Target, ribosome hibernation promoting factor: MSLRISGKQMEIGDAFRTRIEDRINEAVDKYFDGGFSGKVTVEKNASRFDADCTLHIDTGVVLQSAGRAMDPQAAFDEAAEKLEKRLRRYKRRLKSHHRDSDTGLDIAYRVMAPVADEDEEVPEDFAPTVVAESTLSLRQMSVASAVIELDMKDSPVFVFRNSANDQVNIVYRRADGNIGWIDPSSGSMAAE

Starting design, a 63-residue minibinder: SDEEDERRFFSLIRIFSEAWRRGRSKRELYRLLDQAMRLAERNPSLSEFIEVVEEAEESVRRR

The site centres on the target's strands, where V157, V159, V168, I170 and I182 form a hydrophobic surface. Binder helix 1 meets it with F10, I13 and F16, and helix 3 with F49 and V52. Nearby, binder S17 and W20 hydrogen-bond to the target loop holding D154 and S155, while binder E51 and E55 engage target Y172 and R174. All structures and outcomes here are computed predictions, not measurements.

R62K, placed in the starting design, shifts predicted binding unfavorably. R62, on helix 3, only grazes target A175, and the lysine variant has no reliable pose. The charge is conserved, so arginine's reach or hydrogen bonding may matter, but so faint a contact explains little.

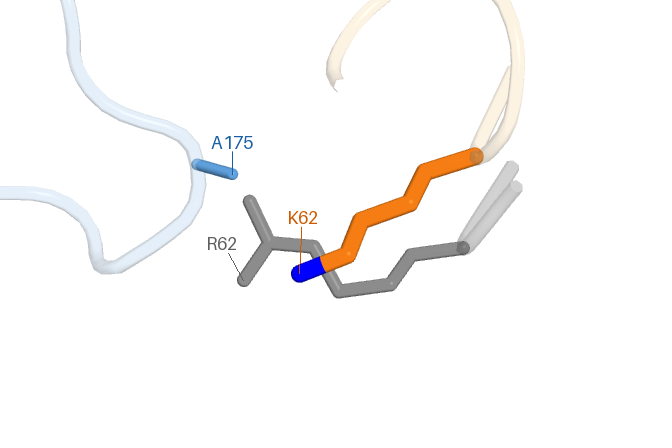
R62K beside target A175, with the old side chain gray, the new one orange and target residues blue. Only one of the repeated predictions is pictured each time, with dashes for its possible hydrogen bonds; the text goes by what most predictions agree on, which may be fewer bonds.

With E55K, predicted binding goes down sharply. E55, on helix 3, lies against target Y172 and R174 and hydrogen-bonds to the backbone of A175. The variant cannot be placed with confidence. Reversing the charge next to R174 probably turns attraction into repulsion.

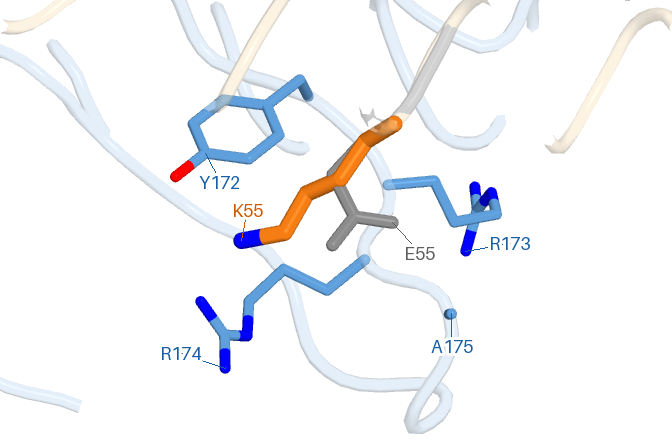
E55K laid onto the earlier pose, with target Y172, R174 and A175.

I13E, summed up briefly, is predicted to be much worse. I13, on helix 1, rests on target V157 and V159, and no dependable pose emerges with glutamate. The likely cost is burying a charge between valines that cannot replace the water it loses.

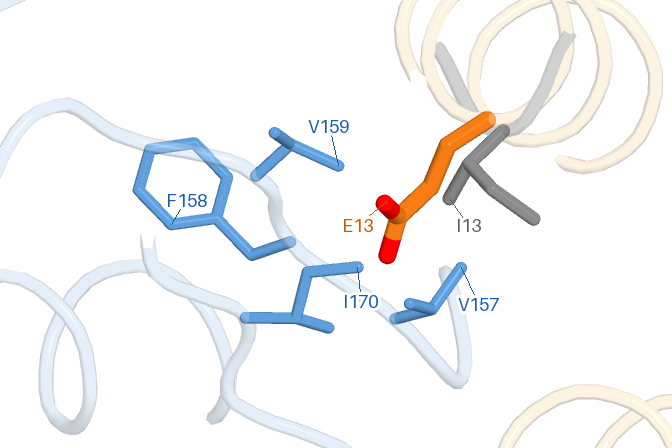
I13E laid onto the earlier pose, with target V157, V159 and I170.

Annotation for E55D: predicted to reduce affinity. Aspartate keeps the charge but is one methylene shorter. Its placement is uncertain, though it may fit less well than glutamate along target Y172, R174 and A175.

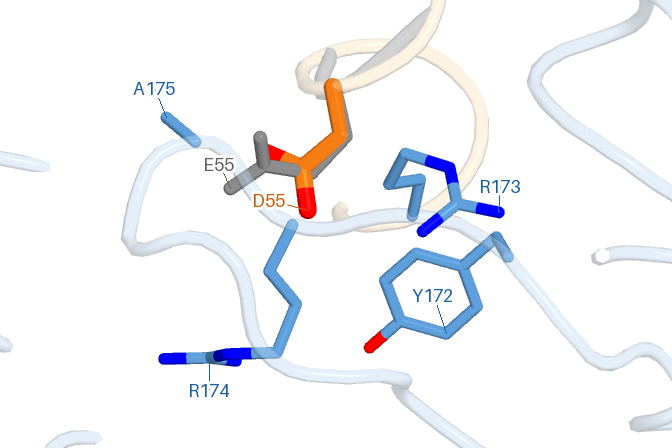
E55D laid onto the earlier pose, with target Y172, R174 and A175.

For this binder, F49M greatly hinders predicted binding. The ring of F49, on helix 3, sits against target I170, I182 and P184, whereas the methionine variant finds no clear pose. Both residues are hydrophobic, which suggests that this patch needs the breadth and rigidity of the ring.

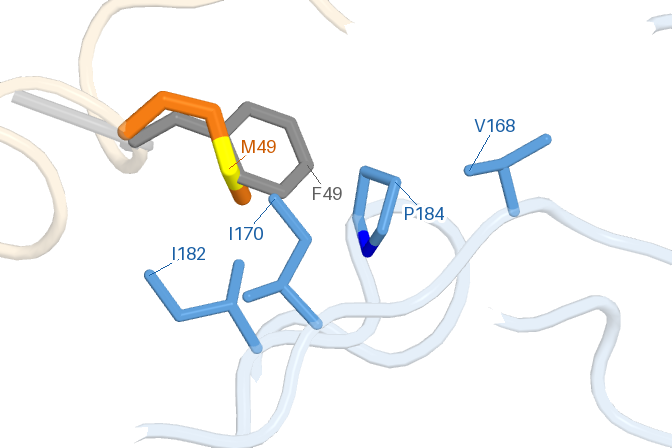
F49M laid onto the earlier pose, with target I170, I182 and P184.

Q35L and R38Y together shift modelled binding unfavorably. Neither original residue, both on helix 2, holds a lasting contact with the target, and the variant's pose is unresolved. The contacts do not explain the loss or assign it to either mutation.

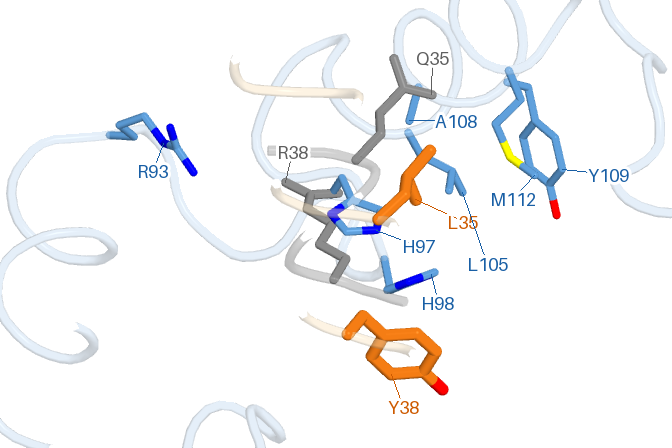
Q35L and R38Y, with target residues including H97, L105, Y109 and M112.

With L12M and E18F, predicted binding goes down. L12 and E18 belong to helix 1 but do not consistently touch the target. The variant has no trustworthy pose, so there is no sign that the added ring finds a partner, and the cause stays open.

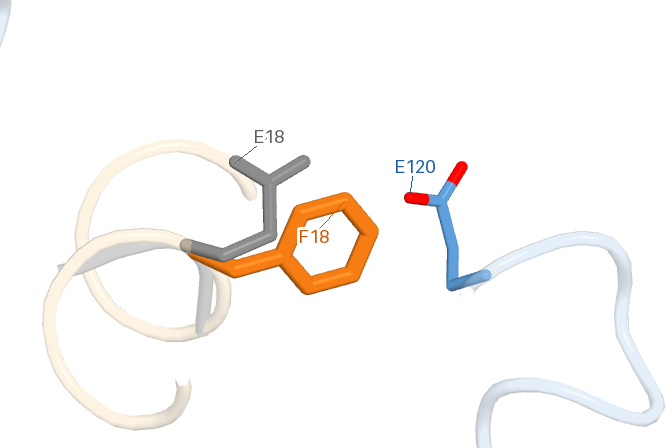
E18F laid onto the earlier pose, with target E120.

The short verdict on L33M with E55L is much worse, as modelled. L33, on helix 2, has no stable target contact, and the variant's placement is unclear. Leucine at 55 can neither complement the charge of target R174 nor offer a side-chain hydrogen bond to A175. That makes it the likelier cause, though it is not tested alone.

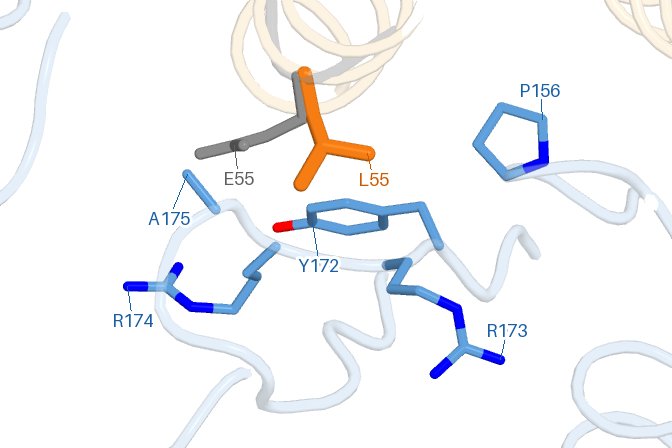
E55L laid onto the earlier pose, with target P156, Y172, R174 and A175.

Annotation for V52I: strongly affinity-reducing in the prediction. V52, on helix 3, nestles against target I170 and Y172, and isoleucine yields no convincing pose. Only a methylene is added, so valine may already fill the available space.

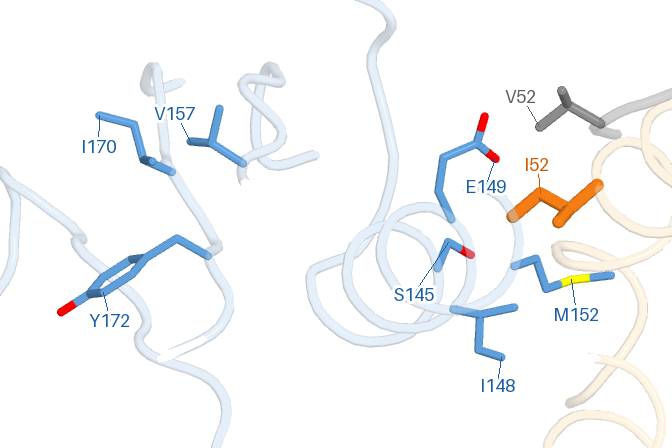
V52I, with target residues including V157, I170 and Y172.

For this binder, R21I greatly helps predicted binding. R21, on helix 1, merely brushes target D154. With isoleucine the binder shifts, and the new side chain lies against target K153 and S155. A compact hydrophobic group seems to fit this loop better than a long, flexible charged one. This variant replaces the starting design as the best design so far.

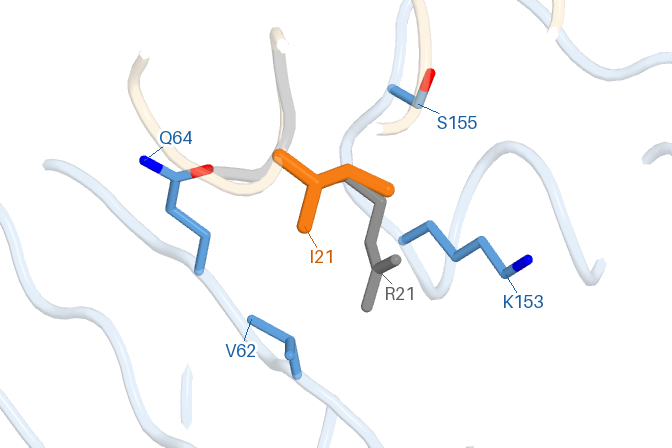
R21I, with the old binder laid onto the new pose, near target Q64, K153 and S155.

G23M and E48P, added to the R21I design, shift predicted binding favorably. G23, in a binder loop, has no regular partner, while M23 reaches target A66 and R68. Position 48, on helix 3, skims target I182 and P184 both before and after. The pose moves, and binder E18 gains a hydrogen bond to target Q64. The new packing may help, as may proline stiffening the early part of its helix, but neither effect is isolated. Both mutations are carried forward.

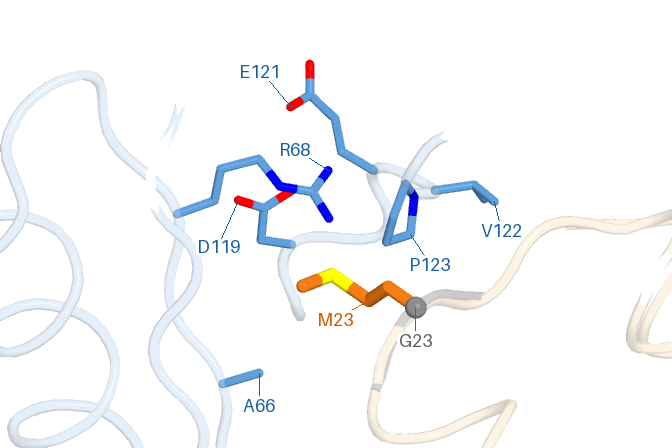
G23M, with the old binder laid onto the new pose, near target A66 and R68.

With E55D in this new background, predicted binding goes down. D55 retains the contacts with target Y172 and R174 and the backbone hydrogen bond to A175, and now also presses against A175. The pose shifts, bringing binder S59 onto target P156. These contacts do not account for the loss, though the shorter side chain may keep them only by drawing the binder into a poorer position.

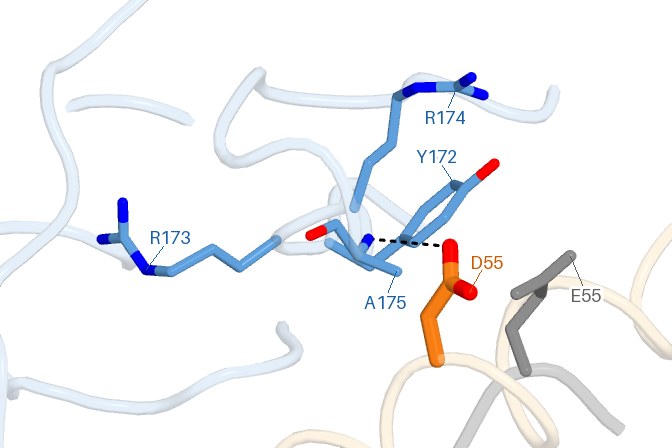
E55D, with target Y172, R173, R174 and A175.

E55W, in brief, is predicted to be far worse. No credible pose remains. The bulky indole probably fits poorly beside target Y172 and R174, and it cannot reproduce the carboxylate's hydrogen bond to A175.

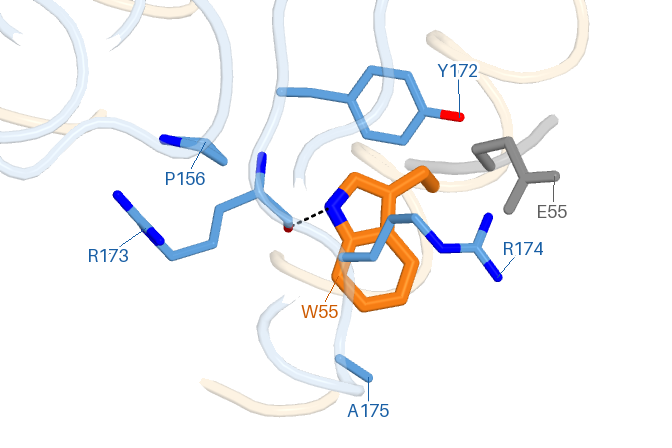
E55W, with target P156, Y172, R174 and A175.

Annotation for R14K with E55D: expected to reduce affinity. R14, on helix 1, lies along target L136, L138 and V159 and hydrogen-bonds to the backbone of S137. K14 keeps only the L136 contact and that bond. D55 again holds target Y172, R174 and A175, while binder E18 loses its bond to target Q64. Since E55D is unfavorable alone, the lysine's share is unclear.

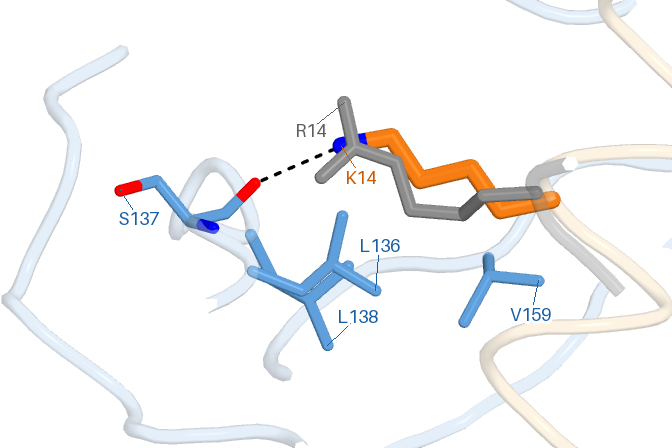
R14K, with target L136, S137, L138 and V159.

For this binder, R14I helps predicted binding. I14 gives up target L136, L138 and the S137 hydrogen bond, keeping V159. As the pose adjusts, binder I15 meets target V111, binder W20 meets target S155, and binder S59 meets target P156. Binder E18 and I21 let go of target Q64 and K153, respectively. The gain may come from better seating of the whole binder more than from position 14 itself. R14I joins the best design so far.

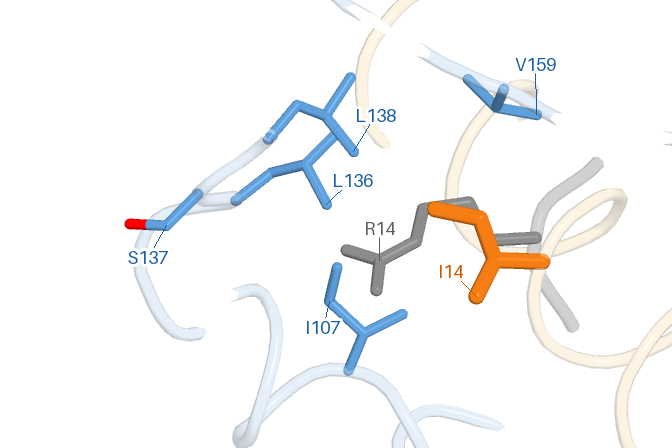
R14I, with target I107, L136, L138 and V159.

E51P, placed in that design, leaves predicted binding about where it was. E51, on helix 3, leans on and hydrogen-bonds to target Y172 and forms a salt bridge with R174, while proline hardly reaches Y172. In the shifted pose, binder I21 regains target K153 and binder I15 loses target V111. The polar contacts may be worth little once competition with water is counted. The mutation is not kept.

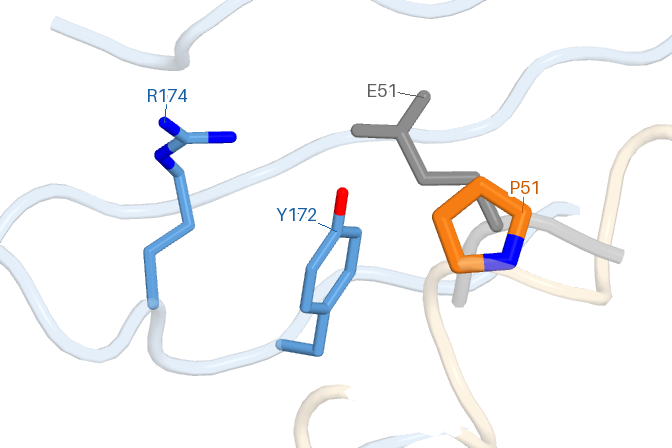
E51P, with target Y172 and R174.

With S45Y and E51P together, predicted binding roughly stays put. S45, on helix 3, has no persistent contact, but Y45 hydrogen-bonds to target Q167 and rests on P184. P51 again only grazes target Y172, and a change in pose brings binder I13 against target I170. Gains and losses may cancel, or both may be small. Neither mutation is retained.

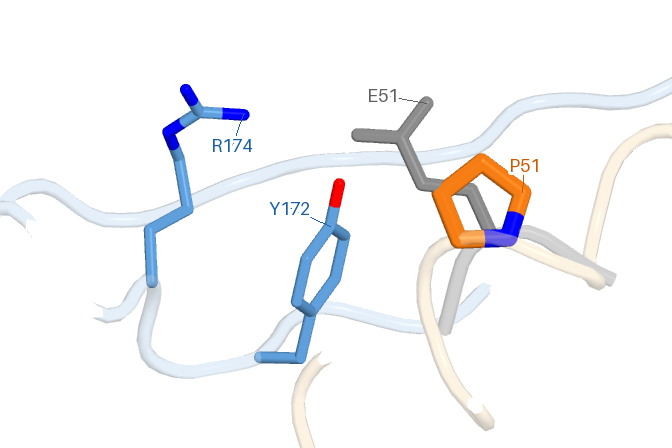
E51P in the paired variant, with target Y172 and R174.

In a word, the prediction for E6Q is neutral. Neither residue at this helix 1 position steadily engages the target, which may be why the charge matters little. The pose shifts, with binder M23 picking up target A66 and binder I15 leaving target V111. E6Q is not carried forward.

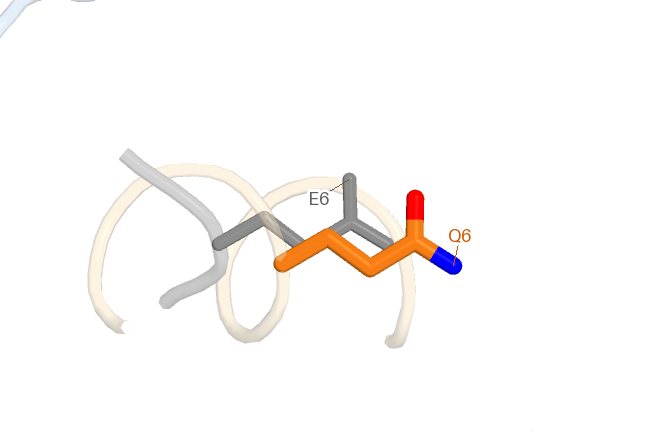
E6Q, with no target residue close enough to be drawn.

The best design overall carries R14I, R21I, G23M and E48P. It is predicted to bind far better than the starting design, with a confidently modelled interface.

Final sequence: SDEEDERRFFSLIIIFSEAWIRMRSKRELYRLLDQAMRLAERNPSLSPFIEVVEEAEESVRRR

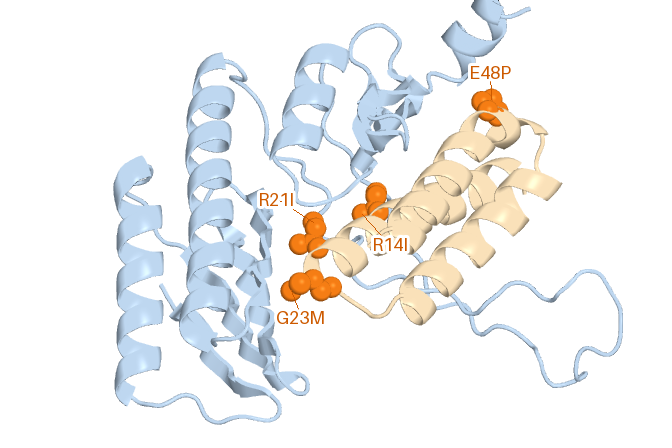
The final complex, with the target pale blue, the binder pale orange and side chains that differ from the start as orange spheres.

The predictions favor a binder that covers the target's hydrophobic strands with closely fitted nonpolar side chains: F10, I13 and F16 on helix 1, and an aromatic F49 and a small V52 on helix 3. Isoleucine is preferred to arginine at binder positions 14 and 21, facing target V159 and S155. Binder M23 and P48 are supported only as a pair, and neither holds a steady contact in the final model.

Among the binder's polar residues, S17 and W20 keep their hydrogen bonds to target S155 and D154, though neither is varied. Position 55 favors glutamate, whose charge and length appear to suit target Y172, R174 and A175, whereas the salt bridge from binder E51 looks dispensable. The predictions argue against a negative charge at 13, methionine at 49, extra bulk at 52, lysine at 62, and a shorter, positive or bulky hydrophobic side chain at 55.